Interviewer: The target is an anti-sigma factor antagonist from Lentzea, with this sequence: MLTDGQAPFRTACETVGAAVLLHVAGEIDFTTAPDLAERLGEALRSVTPPAPVVADLSGVRFLGAKGIGVLLEHQDLCLRQGSALVVVANTAAVLRPLQALELMSVLGVRSSVMDALAPA

The starting binder is a nanobody: QWQLVESGGGLVQAGGSLRLSCTASGFSVSAVPNGWYRQTAGNEREWVALIGPKGTTIYADSVKGRFTISRDNAKNTVYLQMNSLKPEDTAVYYCTAYRTEEEGRPLSYWGQGTPVTVSS

Backbone model:
């Protein structure tokens, strides 16, 4: 069986001060969105409000509908505990679906991790 | 204040159809993204569909081709037309709306839910 040679879905989490930074790479589709949800849930439990949970999607090459749903649900969860979800996105694969649905402000989209971690 | 009221749920045989309605008050459904989620027994919550202010729609893979989200701006109502229903579609269905509050902080609003049971 031939593979397409694309790197698999993977995540890495780190704490930056009171904030939590979750790096995401690969494709966020029906099969990987549950893994993303689990990792965001862990980040939510680790963050110190009002600092953000930052989902860095700069390594993501596909964002499907299930992934968008996961991001929206976790924005709601973060806001309930006095934090916020901030999404880092700078590729067409992530920006196009979010722009088409006008979700850029709802998901706090920033172009870089530096901007996402900047004081409000 | 922003409120969302769902209706149209009920009991239906597999293969049947239902149309859910979500009437908004306090805002215009055409001004913000709106969506539908469903929750099965326990604590599982699943995104179903979203409609953006410009009318762009997106669907979860599990409902694509069977469900249609739409809205009627004159009635300030969002709809979910559910066709070819399966027992797996049994859930409480919630409509949602998303806004950005002062200082760019996002908020989500949810209705109380309307139960749908699909019998085999």
């Amino acid at each position: 069986m031939l593979t397409d040679g694309q790197a698999p879905f993977r995540t890495a989490c780190e704490t930056v001060g009171a904030a939590v930074l979750l790096h995401v790479a690969g494709e966020i589709d029906f099969t990987t969105a549950p893994d993303l949800a689990e990792r965001l849930g862990e980040a939510l439990r680790s963050v110190t409000p009002p600092a953000p949970v930052v989902a860095d999607l700069s390594g993501v090459r596909f964002l499907g509908a299930k992934g968008i749903g996961v991001l929206l649900e976790h924005q709601d969860l973060c806001l309930r505990q006095g934090s916020a979800l901030v999404v880092v996105a700078n590729t067409a694969a992530v920006l196009r679906p979010l722009q088409a649905l006008e979700l850029m402000s709802v998901l706090g989209v920033r172009s870089s991790v530096m901007d996402a971690l900047a004081p409000a | 204040q922003w409120q969302l009221v769902e209706s149209g749920g009920g009991l239906v045989q597999a293969g049947g159809s239902l149309r859910l309605s979500c009437t908004a008050s306090g805002f215009s459904v055409s001004a913000v993204p709106n969506g539908w989620y469903r929750q099965t027994a326990g604590n599982e919550r699943e995104w179903v569909a979203l409609i953006g202010p410009k009318g762009t729609t997106i669907y979860a893979d599990s409902v694509k081709g069977r469900f249609t989200i739409s809205r009627d701006n004159a009635k300030n109502t969002v709809y979910l037309q559910m066709n070819s229903l399966k027992p797996e579609d049994t859930a409480v269905y919630y409509c949602t709306a998303y806004r950005t509050e002062e200082e760019g902080r996002p908020l989500s609003y949810w209705g109380q839910g309307t139960p749908v049971t699909v019998s085999s």

How does it sit, with each chain numbered sequentially?

Designer: Every structure and binding effect here is computed, not measured. The nanobody lies against a mostly helical surface. Its CDR1 and CDR2 loops meet the target around Leu101, Glu102 and Leu103, while CDR3 reaches the target's Leu72, Gln75, Leu79 and Val106. Its framework makes contact around the target's Gly69.

Interviewer: The first round puts proline in place of the binder's Arg105, in CDR3. My colleague expects poorer binding. Do you agree?

Designer: No, predicted binding is comparable. Arginine rests against the target's Leu79 and hydrogen-bonds to its Ser83 backbone. Proline keeps only the Leu79 contact, which suggests the hydrogen bond is dispensable. The starting design stays.

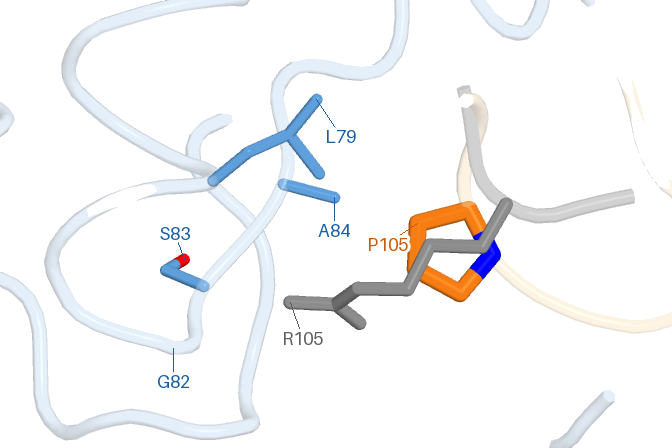
Proline (orange) in place of the binder's Arg105 (gray), with the target's Leu79 and Ser83 in blue. In every panel, a dashed line is a polar contact in that particular model; the discussion ignores those that don't recur across predictions.

Interviewer: How would you classify arginine in place of the binder's Lys54, in CDR2: enhancing, reducing or neutral?

Designer: Neutral for predicted affinity. Both side chains are long and positively charged, and both form a salt bridge with the target's Glu102. The mutation is not kept.

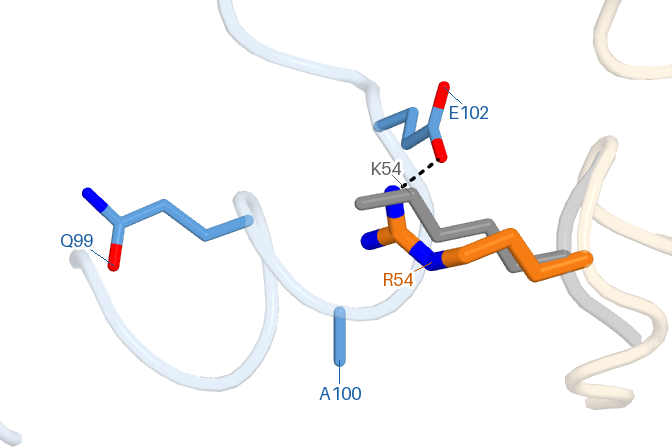
Arginine in place of the binder's Lys54, with the target's Ala100 and Glu102.

Interviewer: True or false: with aspartate in place of Pro33, in CDR1, the binder no longer binds as well.

Designer: True, it is predicted to bind less well. Proline sits against the target's Leu103, whereas the variant has no reliable placement. A charge may be unwelcome beside that leucine, or the loop may need proline's rigidity. Proline stays.

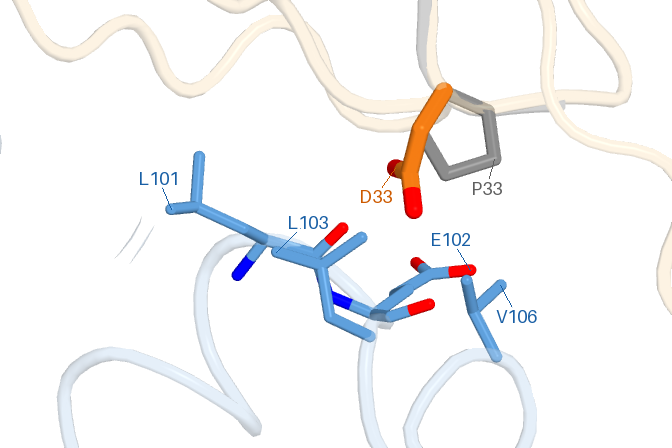
Aspartate in place of the binder's Pro33, overlaid on the earlier pose, with the target's Glu102 and Leu103.

Interviewer: Does methionine in place of the binder's Tyr98, in CDR3, enhance affinity?

Designer: No, computed affinity is comparable. Tyrosine touches the target's Leu72 and Val106, and methionine only Val106. The binder's Ser108 loses its hydrogen bond to the target's Asp76, while the binder's Trp47 gains contact with the target's Glu73. These changes may offset each other, and tyrosine is retained.

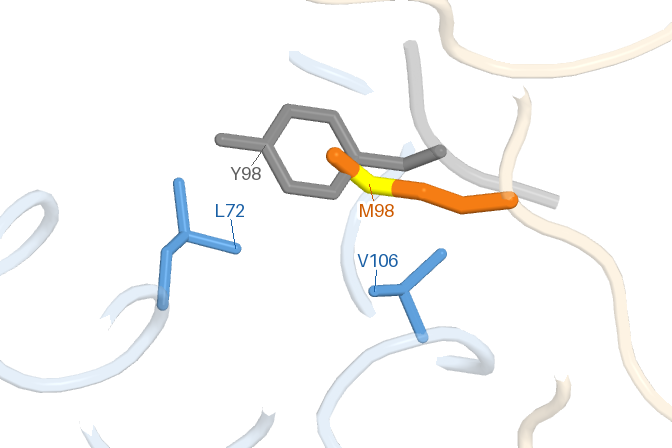
Methionine in place of the binder's Tyr98, with the target's Leu72 and Val106.

Interviewer: Tighter or looser with threonine in place of the binder's Lys54 and glutamine in place of its Arg105?

Designer: Much tighter, by prediction. Threonine gives up the salt bridge and only grazes the target's Ala100 and Glu102, and glutamine holds no lasting contact. Elsewhere, the binder's Glu44, Trp47 and Leu107 pick up the target's Leu77, Glu73 and Gln75 respectively, while some other contacts lapse. Removing two long, charged side chains may let the binder settle differently, but neither mutation can take the credit alone. Both are carried forward.

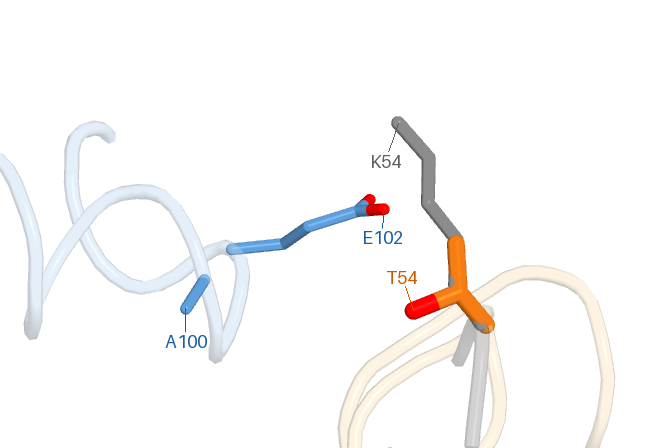
Threonine in place of the binder's Lys54, with the target's Ala100 and Glu102.

Interviewer: So if I put tyrosine in place of the binder's Leu50 and asparagine in place of its Leu107, does binding go down?

Designer: Yes, predicted binding drops sharply. In CDR2, Leu50 meets the target's Leu101 and Leu103, and in CDR3, Leu107 meets the target's Gln75, Leu79 and Val106. The variant finds no dependable position. Extra bulk at one site or polarity at the other could spoil hydrophobic packing, but their effects cannot be separated. Both leucines stay.

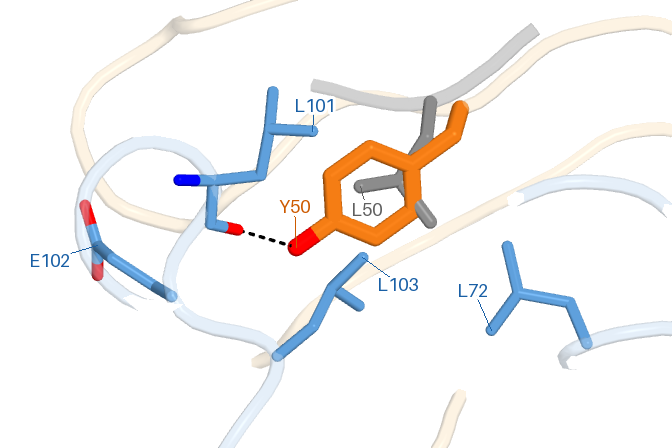
Tyrosine in place of the binder's Leu50, with the target's Leu72, Leu101 and Leu103.

Interviewer: My colleague thinks threonine in place of the binder's Pro33 binds more poorly than the best design so far. Your opinion?

Designer: The prediction agrees, and by a wide margin. Proline's contact with the target's Leu103 gives way to an uncertain arrangement. Threonine is uncharged, so charge alone seems not to explain this position's sensitivity. The mutation is dropped.

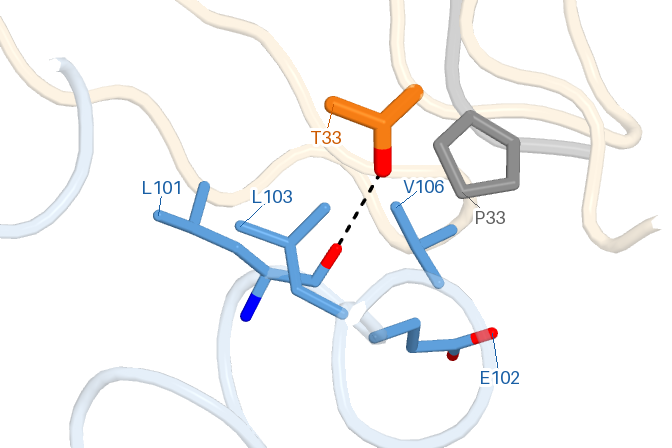
Threonine in place of the binder's Pro33, with the target's Glu102 and Leu103.

Interviewer: Is phenylalanine in place of the binder's Ser108, in CDR3, enhancing, reducing or neutral?

Designer: Affinity-enhancing, as modelled. Serine has no stable contact in the best design so far, whereas phenylalanine lies against the target's Gln75, Asp76, Leu79 and Val106, largely taking over from the binder's Leu107. The binder's Tyr98 also regains the target's Leu72. The ring probably suits this patch because it can cover both hydrophobic side chains and the carbon portions of polar ones. This becomes the best design so far.

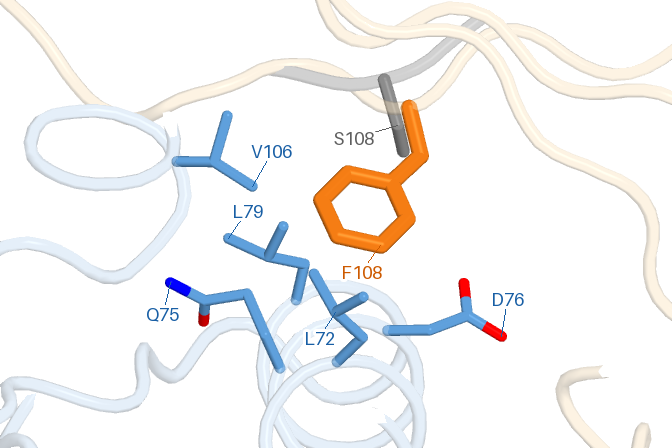
Phenylalanine in place of the binder's Ser108, with the target's Gln75, Asp76, Leu79 and Val106.

Interviewer: True or false: valine in place of the binder's Tyr98 weakens binding.

Designer: True, and the predicted loss is large. Valine keeps the target's Val106 but misses its Leu72, and the binder's Pro33 and Leu50 lose the target's Leu103 and Leu101 respectively. Methionine also misses Leu72 yet is tolerated in the starting design, so the trouble may be valine's short, branched shape. Tyrosine stays.

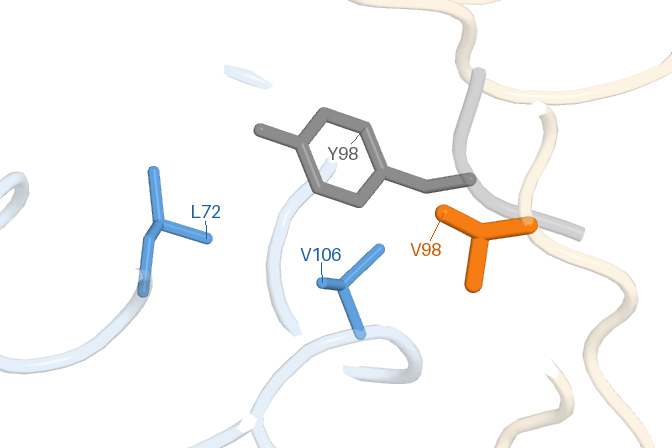
Valine in place of the binder's Tyr98, with the target's Leu72 and Val106.

Interviewer: Does tyrosine in place of the binder's Pro33 improve on the best design so far?

Designer: No, expected affinity is greatly diminished. Proline now nestles against the target's Glu102 and Leu103, while the tyrosine variant cannot be placed with confidence. A large aromatic ring apparently cannot stand in for proline's compact one, and it is not kept.

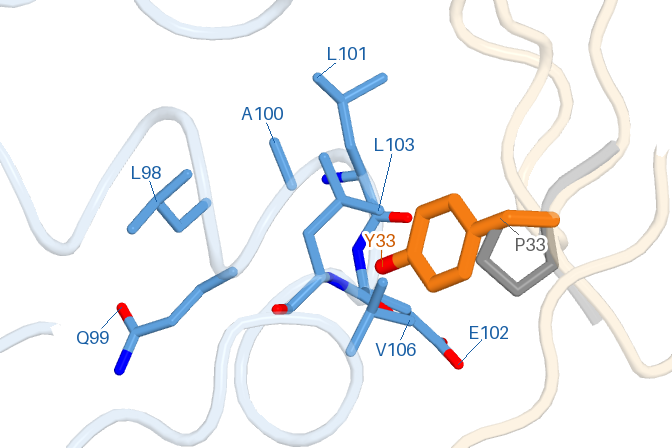
Tyrosine in place of the binder's Pro33, overlaid on the earlier pose, with the target's Leu101, Glu102 and Leu103.

Interviewer: Tighter or looser with phenylalanine in place of the binder's Tyr98 and asparagine in place of its Gln105?

Designer: Far looser, in the prediction. Phenylalanine preserves the contacts with the target's Leu72 and Val106. Glutamine by now touches the target's Leu79, which the shorter asparagine does not hold. The binder's Leu50 also trades the target's Leu101 and Leu103 for Leu72. That disturbed packing may matter, but either mutation could be responsible, and neither is kept.

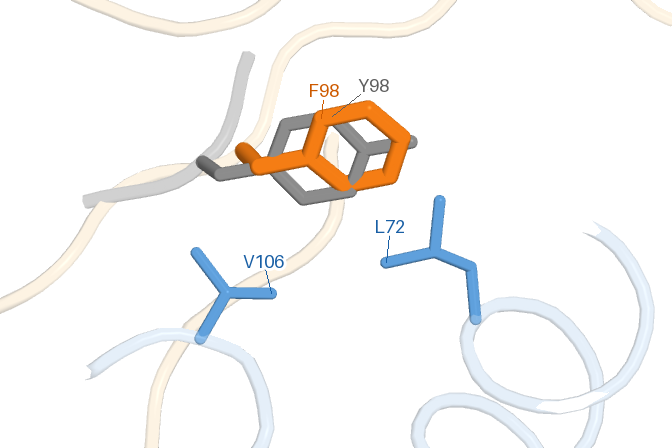
Phenylalanine in place of the binder's Tyr98, with the target's Leu72 and Val106.

Interviewer: If I introduce glycine in place of the binder's Phe108, does binding fall?

Designer: Yes, computed binding falls steeply. Glycine removes the ring covering the target's Gln75, Asp76, Leu79 and Val106, and no convincing complex emerges. Lost packing and a floppier loop are both plausible causes. Phenylalanine remains.

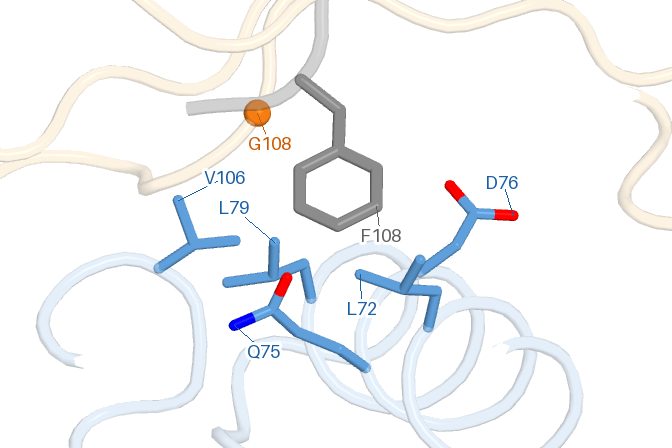
Glycine in place of the binder's Phe108, with the target's Gln75, Asp76, Leu79 and Val106.

Interviewer: My colleague suspects that valine in place of the binder's Ile58, in CDR2, weakens binding. Is that so?

Designer: Yes, it is predicted to be weaker. Isoleucine touches the target's Ile68 and Leu101, while valine, one carbon smaller, touches its Ala65 and Leu101. The longer side chain probably fills this hydrophobic spot better, and it stays.

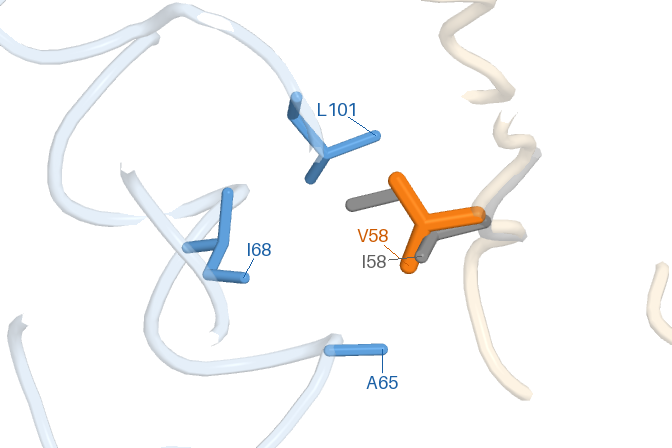
Valine in place of the binder's Ile58, with the target's Ala65, Ile68 and Leu101.

Interviewer: How would you classify glycine in place of the binder's Pro33?

Designer: Strongly affinity-reducing, as computed. The ring that meets the target's Glu102 and Leu103 is gone, and the binder's position becomes uncertain. Proline restricts the backbone and glycine frees it, so loop shape may suffer along with packing. The mutation is set aside.

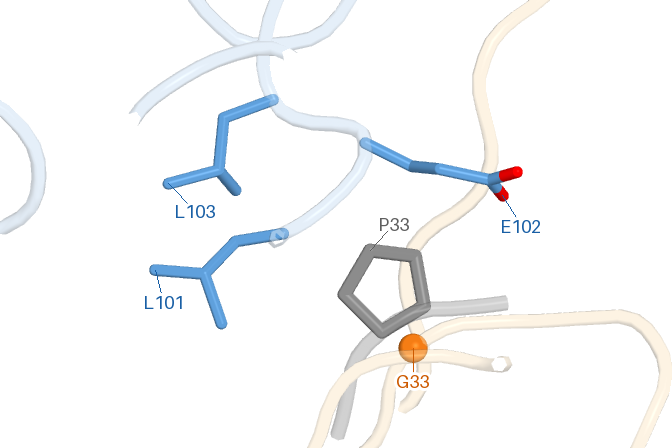
Glycine in place of the binder's Pro33, with the target's Leu101, Glu102 and Leu103.

Interviewer: True or false: the binder holds less well with asparagine in place of its Thr56, in CDR2, and glycine in place of its Phe108.

Designer: True, far less well by prediction. Threonine touches the target's Leu101 and phenylalanine the patch around the target's Leu79, but the variant has no trustworthy fit. This glycine is very damaging alone, so the round says little about asparagine. Neither is adopted.

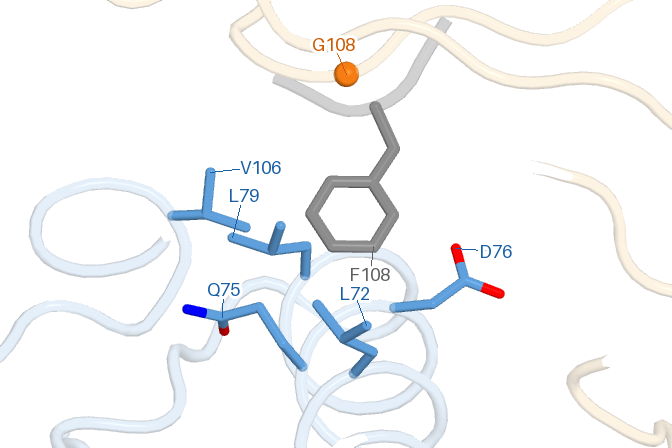
Glycine in place of the binder's Phe108, overlaid on the earlier pose, with the target's Gln75, Asp76 and Leu79.

Interviewer: Is affinity enhanced by proline in place of the binder's Ile58?

Designer: No, modelled affinity is much diminished. Isoleucine bridges the target's Ile68 and Leu101, and with proline no clear binding arrangement appears. Proline has less reach and lacks a backbone amide hydrogen, so it may also distort the local structure. Isoleucine is retained.

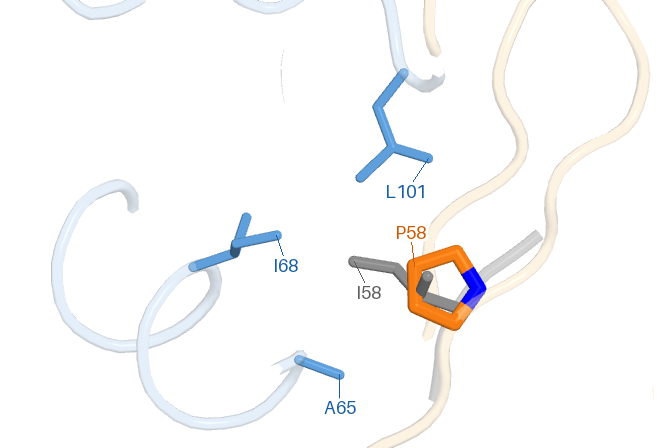
Proline in place of the binder's Ile58, with the target's Ala65, Ile68 and Leu101.

Interviewer: Tighter or looser with proline in place of the binder's Gln105?

Designer: Tighter, the prediction says, making this the best design so far. Both residues touch the target's Leu79, so the contacts do not explain the gain. Proline may steady CDR3 beside the binder's Pro106. It is neutral in the first round, though, so any benefit seems to depend on what it replaces or on the surrounding mutations.

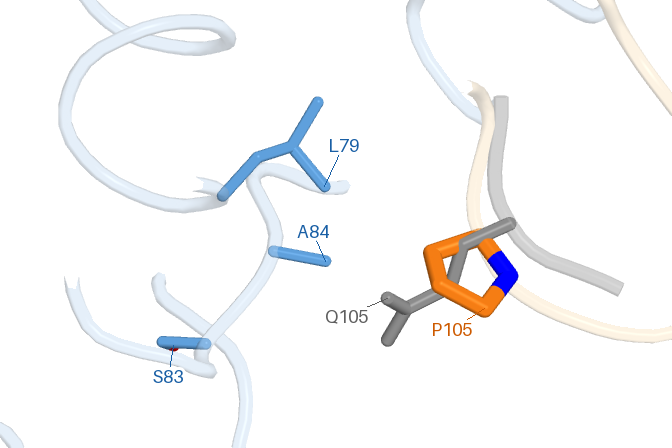
Proline in place of the binder's Gln105, with the target's Leu79 and Ser83.

Interviewer: And if I put glycine in place of Pro33 in this version of the binder, does binding go down?

Designer: Yes, predicted binding drops a long way. Proline contacts the target's Glu102 and Leu103, but glycine only brushes Glu102, and the binder shifts. New contacts include a salt bridge from its Asp61 to the target's Lys66, while its Trp47 and Leu50 lose the target's Glu73 and Leu101 respectively. The gains apparently do not compensate, and proline stays.

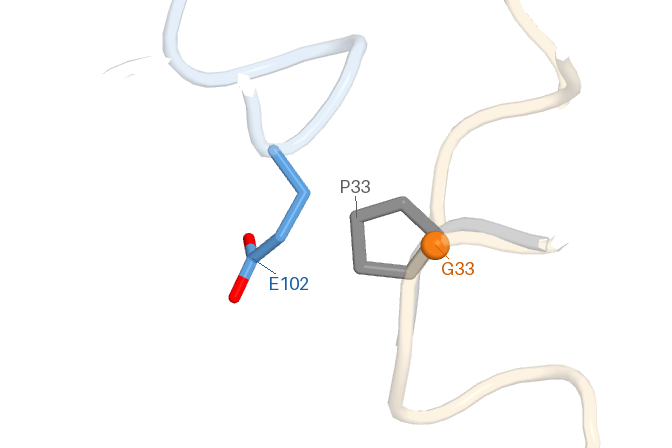
Glycine in place of the binder's Pro33, with the earlier binder overlaid on the new pose and the target's Glu102.

Interviewer: Which design comes out best overall?

Designer: The one with threonine in place of Lys54, proline in place of Arg105 and phenylalanine in place of Ser108. It is predicted to bind far better than the starting nanobody, with a confidently modelled interface. Its sequence is: QWQLVESGGGLVQAGGSLRLSCTASGFSVSAVPNGWYRQTAGNEREWVALIGPTGTTIYADSVKGRFTISRDNAKNTVYLQMNSLKPEDTAVYYCTAYRTEEEGPPLFYWGQGTPVTVSS

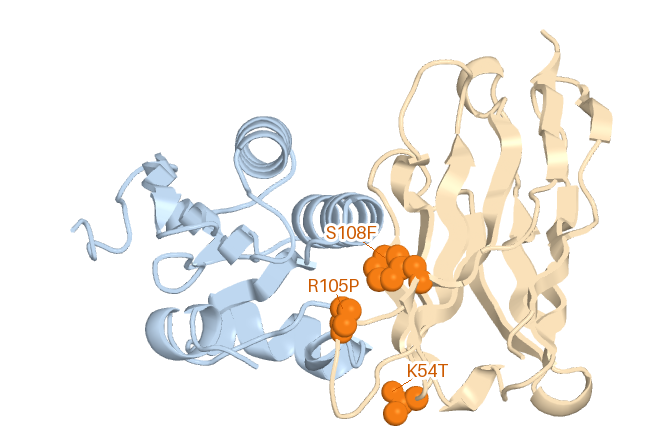
The final complex, with the target pale blue, the binder pale orange and the side chains that differ from the start as orange spheres.

Interviewer: What does this target want from a binder?

Designer: The predictions favor close, mostly hydrophobic packing on two patches. Around the target's Leu101 and Leu103, they favor the binder's compact, rigid Pro33 and its aliphatic Ile58 and Leu50, though Leu50 is only changed as part of a pair. Across the target's Leu72, Gln75, Asp76, Leu79 and Val106, they favor an aromatic ring at binder position 108, a long side chain such as tyrosine at 98 and, in the improved design, proline at 105. The binder's framework adds Trp47 against the target's Gly69 and Glu73.

The salt bridge to the target's Glu102 appears dispensable, since the favored design is uncharged at binder positions 54 and 105. In the binder, the predictions argue against replacing Pro33, shortening positions 58 or 98 to valine, putting proline at 58, or stripping the ring from 108.